# Shaping a nanobody against a phage protein

The target was a protein from an unclassified member of the Caudoviricetes, the tailed phages, and the sequence used may be a single domain of it. The binder was a 126-residue nanobody.

Target sequence: MTKQQLVTKWENLIKAETGETVKCSLNGEDKLNVKCSELGQFFINGFFAVYGKKCEFVTGGLVVELD

Starting nanobody: EVQLQASGGGLVQAGGSLRLSCAASGRTLSGYIMAWFRQAPGKEREFVTAIDMGTGYTSYTDSVKGRFTISRDNAKNTVYLEMNSLKPEDTAVYYCATIILYPVGRSRSLRRFIYWGQGTQVTVSS

Computed backbone of the complex, before any changes:
């Protein structure tokens, strides 16, 4: 699976499970940047918590630790 | 059912400060979000700030960053909004809201419920 395919998979899953439309990018090996709205930060944090992933709120979105 | 009591609004000169509070009562809920929205006359209700009552994470709309601060008191199920350097454009009815997220089944979908409080008027004169 390519990096772009992985990014697209996360974008689609976030949309399907939270209703939030987001743009993602990989930051290094283990982190996903998620660009979203202020309210979206809370919904997407909740989504990733269900997957056991830690998030940090940053300006414009979240940074997610994938592993 | 959750009941929300917001207070602290009033009339203030530009550059002044106000502190709003919102207490939640009724059912005790863990893992919920408390938020402030505002609505100026003739405009749609807009997001101002929110705090995750469990994690303490906060977020702010751009126009209030650096001027407004949200904080929590989990023992009282209460949030506070410290508003500093107020501008006439901050004039609005301020509403607090509780946003509750529930996981739904094995799909990991999240259901959202929003409970609205009564608004409190903030008026900033020049």
């Amino acid at each position: 699976m390519t990096k772009q395919q992985l990014v697209t998979k996360w974008e689609n899953l976030i949309k399907a499970e939270t209703g939030e439309t987001v743009k993602c990018s990989l930051n290094g090996e283990d982190k996903l940047n998620v660009k979203c709205s202020e309210l979206g930060q809370f919904f997407i944090n909740g989504f990733f918590a269900v997957y056991g992933k830690k998030c940090e709120f940053v300006t414009g979105g979240l940074v997610v630790e994938l592993d | 059912e959750v009941q929300l009591q917001a207070s602290g609004g009033g009339l203030v000169q530009a550059g002044g400060s106000l502190r709003l509070s919102c207490a939640a009562s009724g059912r005790t809920l863990s893992g919920y979000i408390m938020a402030w929205f505002r609505q100026a006359p003739g405009k749609e209700r807009e997001f101002v700030t929110a705090i995750d009552m469990g994690t303490g994470y906060t977020s702010y709309t751009d126009s209030v960053k650096g001027r407004f601060t949200i904080s929590r008191d989990n023992a009282k199920n209460t949030v506070y909004l410290e508003m500093n350097s107020l501008k006439p454009e901050d004039t609005a009815v301020y509403y607090c809201a509780t946003i509750i997220l529930y996981p739904v089944g094995r799909s990991r979908s999240l259901r959202r419920f929003i409970y609205w409080g009564q608004g409190t008027q903030v008026t900033v004169s020049s």

The site was largely helical. It offered the hydrophobic target residues L39, F42, F43, F47, V50 and Y51, with F57 on a strand, along with polar groups including E17, E20, E38 and Q41. Numbering runs sequentially along each chain and follows no antibody scheme. All structures and effects described here were computed, with none measured by experiment. Each step made one or two replacements in the best design so far and was compared with it.

## CDR2 and the side chains around target F42 and F43

Step 1 changed T to L at position 58 and S to R at position 59, both in CDR2. T58 had only grazed target F42 and F57, while S59 had rested against target E38 and F42 and hydrogen-bonded to Q41. The variant ranked far worse and could not be placed reliably on the target. Arginine may have been too long for the space serine occupied, although the leucine could also have contributed.

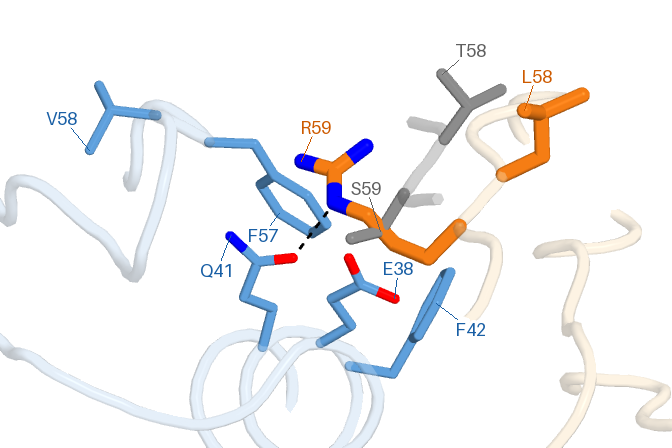
S to R at position 59 and T to L at position 58 near target E38, Q41, F42 and F57, with old side chains gray, new ones orange and target residues blue. In every panel, a dashed line is a polar contact in that particular model; the text counts only contacts that most of the models share.

Step 2 combined I to M at position 51 in CDR2 with R to W at position 112 in CDR3. I51 had brushed target F42. R112 had formed a salt bridge with target E20, hydrogen-bonded to the backbone of T18 and leaned on F43. Predicted binding was essentially unchanged, and the starting design was retained. M51 still brushed F42, and W112 kept only the F43 contact. The broad indole ring may have made up for the lost polar bonds.

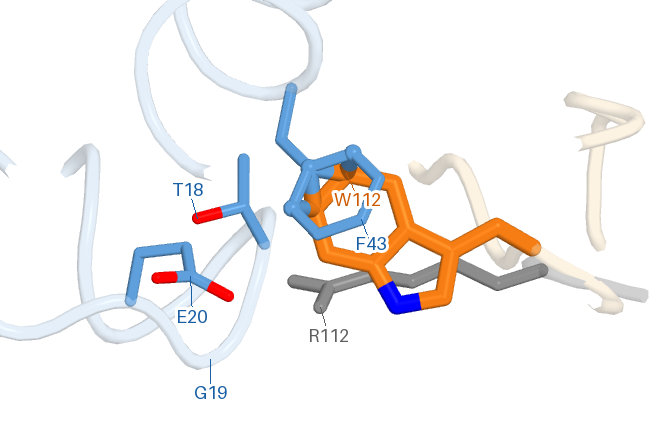
R to W at position 112, beside target T18, G19, E20 and F43.

In step 3, the replacements were I to Y at position 33 in CDR1 and Y to F at position 57 in CDR2. I33 had sat against target F42, while Y57 had contacted target N45 and F57 and hydrogen-bonded to the backbone of C55. This design underperformed in silico, and its binding geometry was uncertain. Either crowding at position 33 or the missing hydroxyl at position 57 could have been responsible.

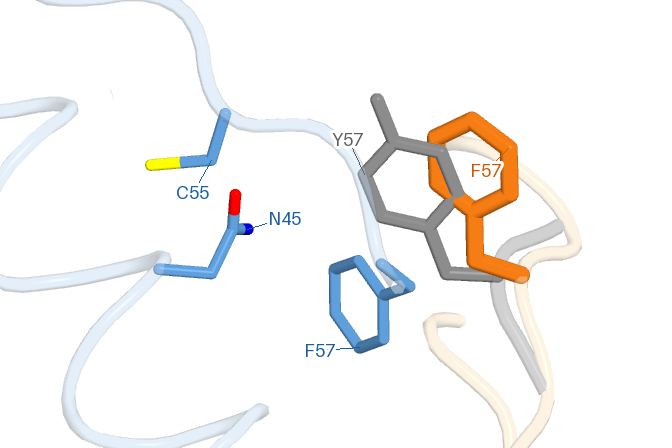
Y to F at binder position 57, with target N45, C55 and F57.

Step 4 changed D to Y at position 52 and Y to N at position 57. Within CDR2, D52 had lain against target F42, and Y57 had reached target N45, C55 and F57. Predicted binding was much weaker, with no dependable model of the complex. A large ring at position 52 might have collided with F42, but this pair alone could not separate that from the shortening at position 57.

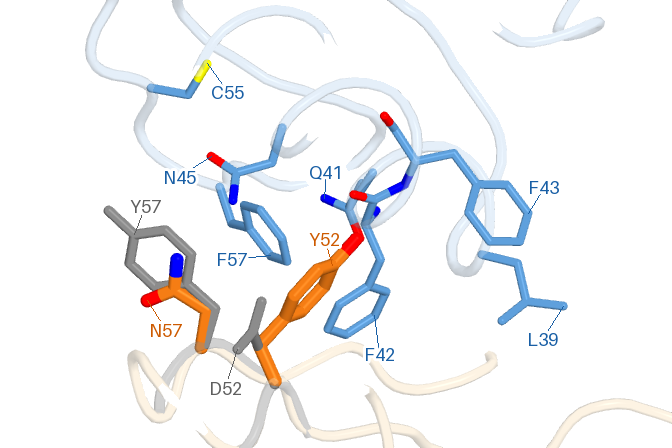
Y to N at position 57 and D to Y at position 52, laid onto the earlier design's pose near target F42, N45, C55 and F57.

Step 5 made a single replacement, S to E at position 59, where serine had touched target E38 and F42 and bonded to Q41. It ranked far worse, and no clear binding arrangement emerged. Glutamate would have brought both extra length and a negative charge close to target E38, and either could have been costly.

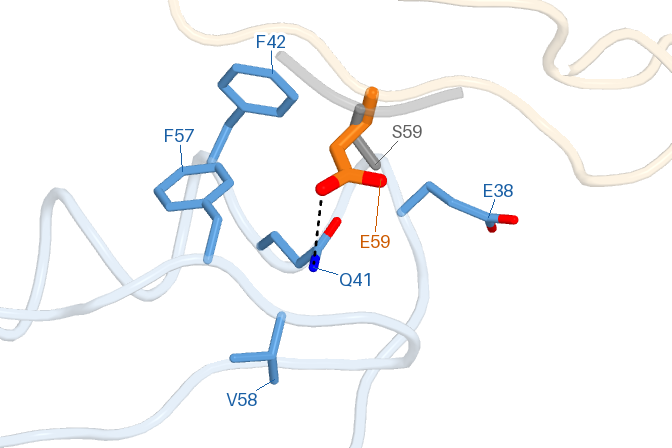
S to E at position 59, among target E38, Q41 and F42.

Step 6 paired I to R at position 33 with T to V at position 58. The isoleucine had pressed on target F42, and the threonine had skimmed target F42 and F57. Predicted binding was reduced, and the new contacts could not be assigned with confidence. A long, charged side chain was plausibly a poor substitute for a compact hydrophobic one, though the valine's share was unknown.

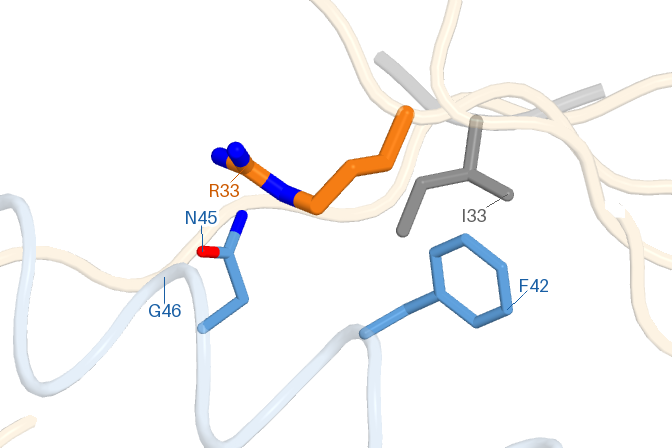
I to R at position 33, near target F42, N45 and G46.

Step 7 tried S to L at position 59, exchanging the hydroxyl that bonded to target Q41 for an uncharged branch beside E38 and F42. The design was expected to be a much weaker binder, and it had no reliable placement. Since neutral leucine fared as poorly as the charged residues, repulsion alone could not explain the pattern. The position probably required small size, the hydrogen bond, or both.

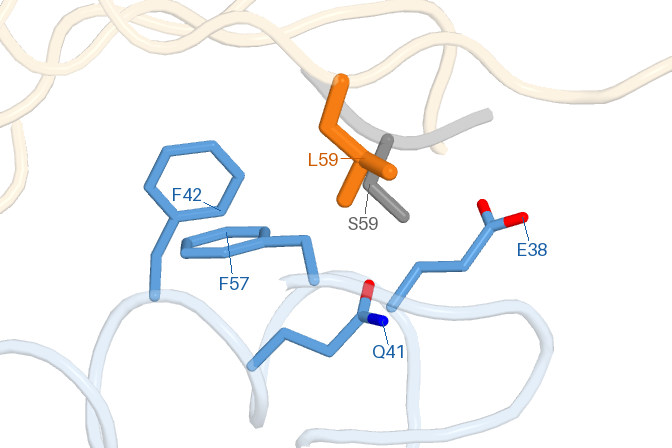
S to L at position 59, with target E38, Q41, F42 and F57.

Step 8 changed L to P at position 29 in CDR1 and Y to N at position 57. L29 had made no lasting contact with the target, whereas Y57 had touched target N45 and F57 and bonded to the C55 backbone. The variant outperformed the starting design in silico and became the best design so far. P29 stayed off the target and N57 kept only the contact with target F57, so the contacts did not explain the gain. Proline might have stiffened CDR1 in a useful shape. Because asparagine was acceptable here, the tyrosine at position 52 became the likelier cause of the loss in step 4.

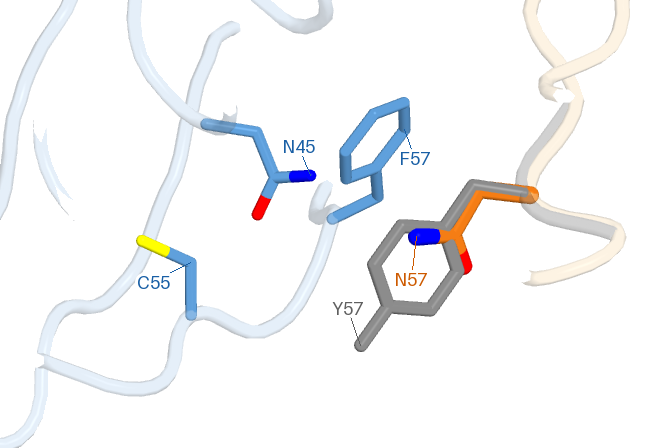
Y to N at binder position 57, beside target N45, C55 and F57.

## CDR3 and CDR1 along the target helices

Step 9 changed S to T at position 107, a CDR3 residue that had lightly touched target E17. The ranking hardly moved, and the replacement was not kept. Threonine made the same glancing contact, suggesting that its extra methyl group had room but little to engage.

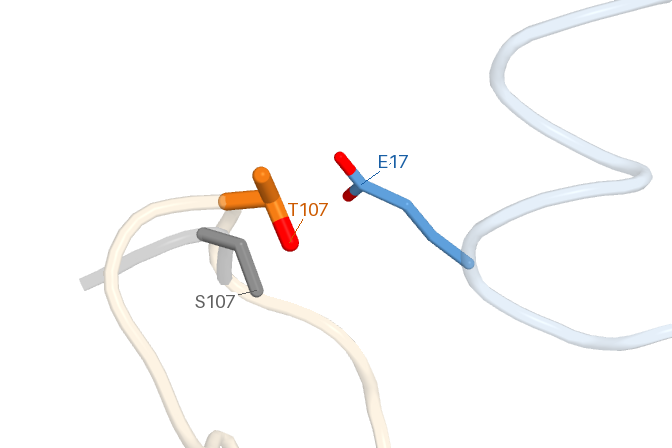
S to T at position 107, next to target E17.

Step 10 changed I to T at position 99 in CDR3, where isoleucine had rested on target F43. Predicted binding was weaker. T99 still reached F43, but the backbone hydrogen bond between binder L110 and target E17 disappeared. The smaller, more polar side chain probably covered the ring less well and may have let the loop shift.

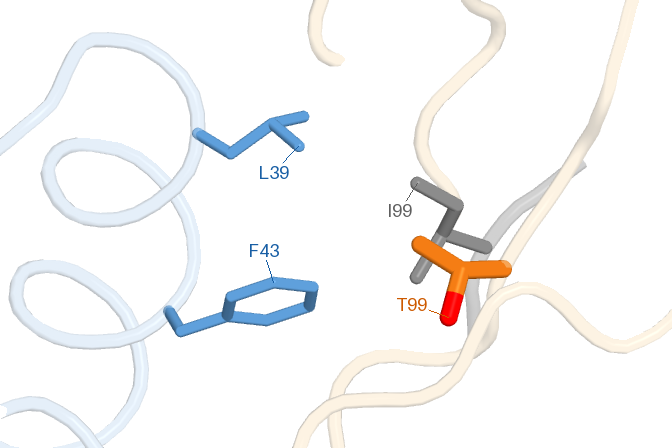
I to T at position 99, with target L39 and F43.

Step 11 tested I to Y at position 33 alone, at the isoleucine that lay against target F42. The design underperformed by a wide margin in silico and yielded no trustworthy complex. Here the loss belonged to one replacement. Although aromatic rings often pair well, tyrosine was probably too bulky for this space.

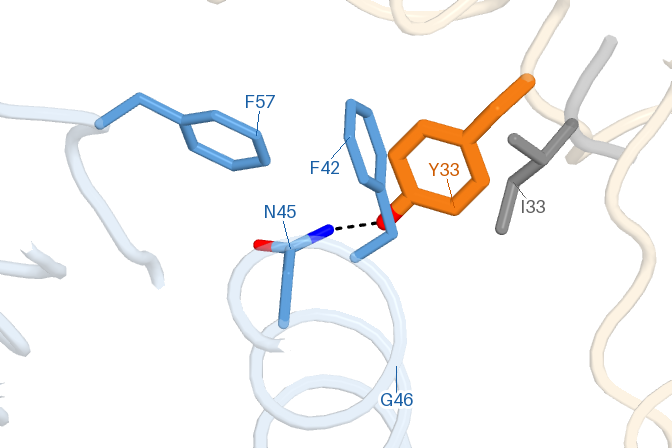
I to Y at position 33, near target F42, N45, G46 and F57.

Step 12 combined G to N at position 31 in CDR1 with I to Y at position 114 in CDR3. Neither original residue had contacted the target consistently. Predicted binding was improved, and both replacements joined P29 and N57 in the best design so far. N31 made no steady contact, while Y114 just reached target L39 and F43. The tyrosine may have extended coverage of the hydrophobic patch, or replacing glycine may have steadied CDR1, but neither was tested alone.

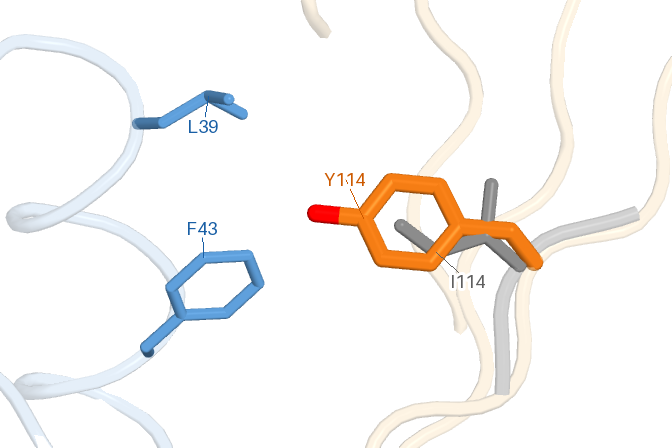
I to Y at position 114, beside target L39 and F43.

Step 13 changed R to S at position 106, a CDR3 residue with no persistent partner on the target. The variant ranked about the same, so arginine stayed. Serine found no partner either, which suggested that size and charge mattered little there.

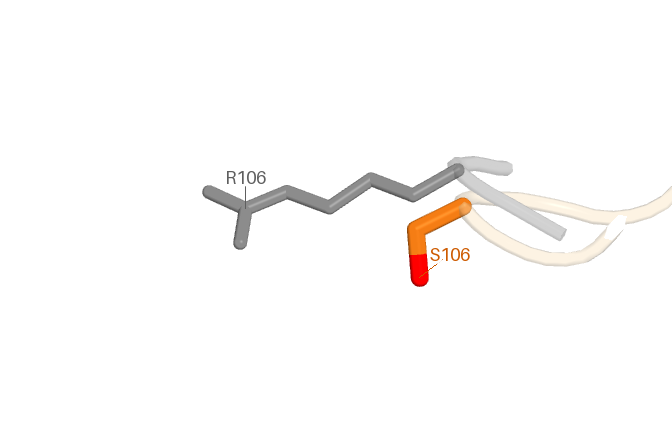
R to S at position 106, with no target residue near enough to draw.

## Contacts with target F42, F43 and F57

Step 14 made two hydrophobic replacements, I to F at position 33 and I to L at position 99. In the best design so far, I33 had touched target F42 and F43, and I99 had touched F43. Predicted binding was greatly reduced. Yet F33 contacted target L39 as well as F42 and F43, and L99 remained on F43, so lost contacts were not the explanation. The branched shape of isoleucine may simply have fitted better at one or both positions.

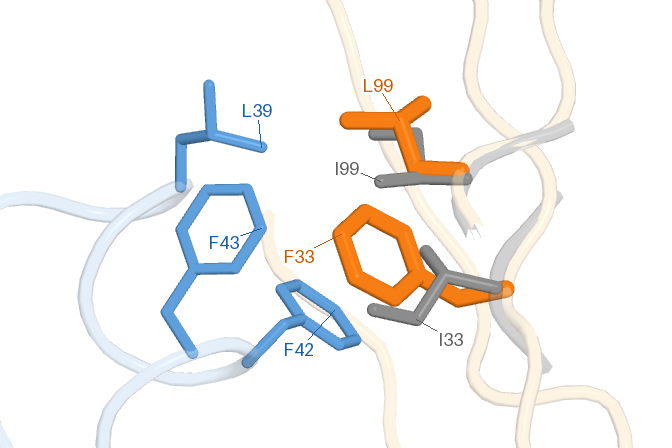
I to F at position 33 and I to L at position 99, with target L39, F42 and F43.

Step 15 changed N to Y at position 57, restoring the original residue, and R to H at position 112. N57 had lain against target F57, and R112 had engaged target T18, E20 and F43. This design ranked worse. Y57 touched target F57 without regaining its earlier hydrogen bond, and H112 held only the F43 contact. Histidine, shorter than arginine and mostly neutral, lost the polar bonds without offering as much surface as the tryptophan of step 2. That could explain the drop, but so could the return of tyrosine.

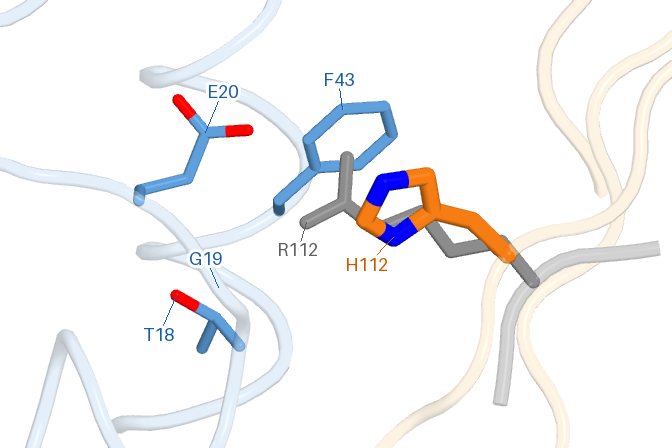
R to H at position 112, near target T18, G19, E20 and F43.

Step 16 applied S to R at position 59 by itself, where serine had still been touching target E38 and F42 and bonding to Q41. Predicted binding was far weaker, and the nanobody's placement became uncertain. Arginine was therefore damaging even without the accompanying leucine of step 1. Its charge complemented target E38, but that apparently could not offset its bulk or the loss of serine's hydrogen bond.

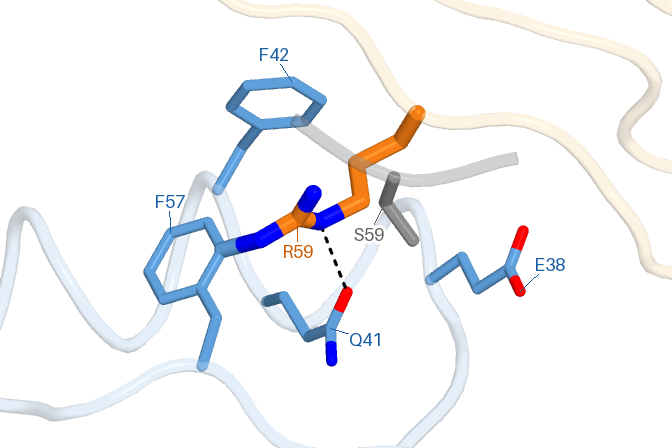
S to R at position 59, among target E38, Q41, F42 and F57.

## CDR3 near target V50 and Y51

Step 17 changed P to V at position 103 in CDR3, where proline had made no sustained contact with the target. The variant was expected to be a stronger binder and became the best design so far. V103 brushed target V50, while binder S109 lost its hydrogen bonds to target E17. Removing proline's backbone constraint may have let the loop settle differently, with a small hydrophobic contact as a further benefit.

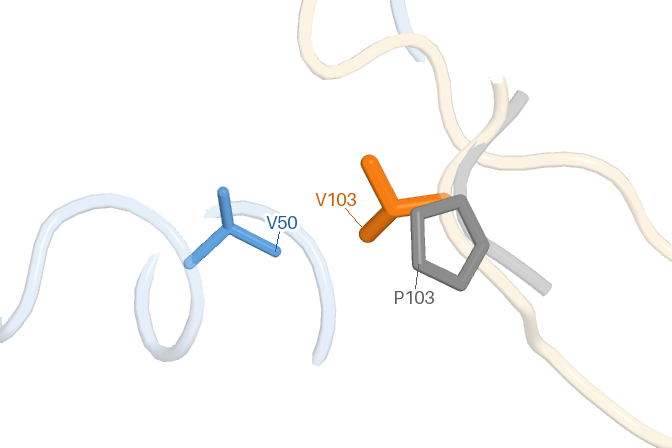
P to V at position 103, next to target V50.

Step 18 paired I to Y at position 33 with R to I at position 108 in CDR3. I33 had contacted target F42, and R108 had lain along target V50 and Y51. The design ranked far worse, with no well-defined complex, and was dropped. Tyrosine at position 33 had caused a large loss alone in step 11, so little could be inferred about position 108.

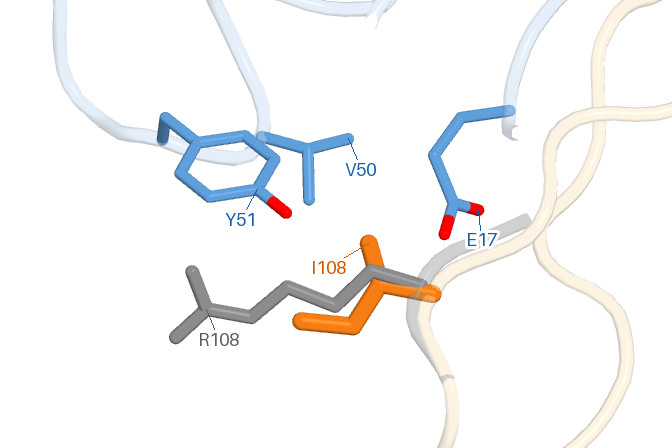
R to I at position 108, with target E17, V50 and Y51.

## The interface as a whole

The best design overall came from step 17. It carried L to P at position 29, G to N at position 31, Y to N at position 57, P to V at position 103 and I to Y at position 114. It ranked far better than the starting nanobody, although its interface was predicted with only moderate confidence.

Final nanobody: EVQLQASGGGLVQAGGSLRLSCAASGRTPSNYIMAWFRQAPGKEREFVTAIDMGTGNTSYTDSVKGRFTISRDNAKNTVYLEMNSLKPEDTAVYYCATIILYVVGRSRSLRRFYYWGQGTQVTVSS

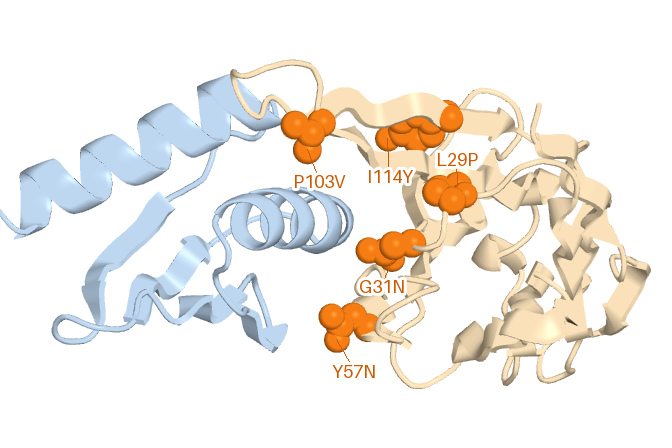
The whole final complex, with the target pale blue, the binder pale orange and the side chains that differ from the start as orange spheres.

The predictions favored a binder that covered the target's aromatic pair with mostly compact side chains: I33, A50 and D52 against target F42, and I99 and L101 against target F43. They strongly favored serine at binder position 59, small and hydrogen-bonded to target Q41. Around this center, binder F47 met target E38 and L39, N57 met target F57, and R108 met target V50 and Y51. Binder L110 covered target G46 and F47 while bonding to the E17 backbone, and R112 linked target T18, E20 and F43, although a variant with tryptophan there ranked similarly.

The predictions argued against larger residues of any charge at binder position 59, aromatic residues at position 33 and a smaller polar residue at position 99. Less certainly, they also disfavored arginine at position 33 and a bulky ring at position 52. What they favored was leaving the close fit around target F42 and F43 intact while adjusting the loops at its margins.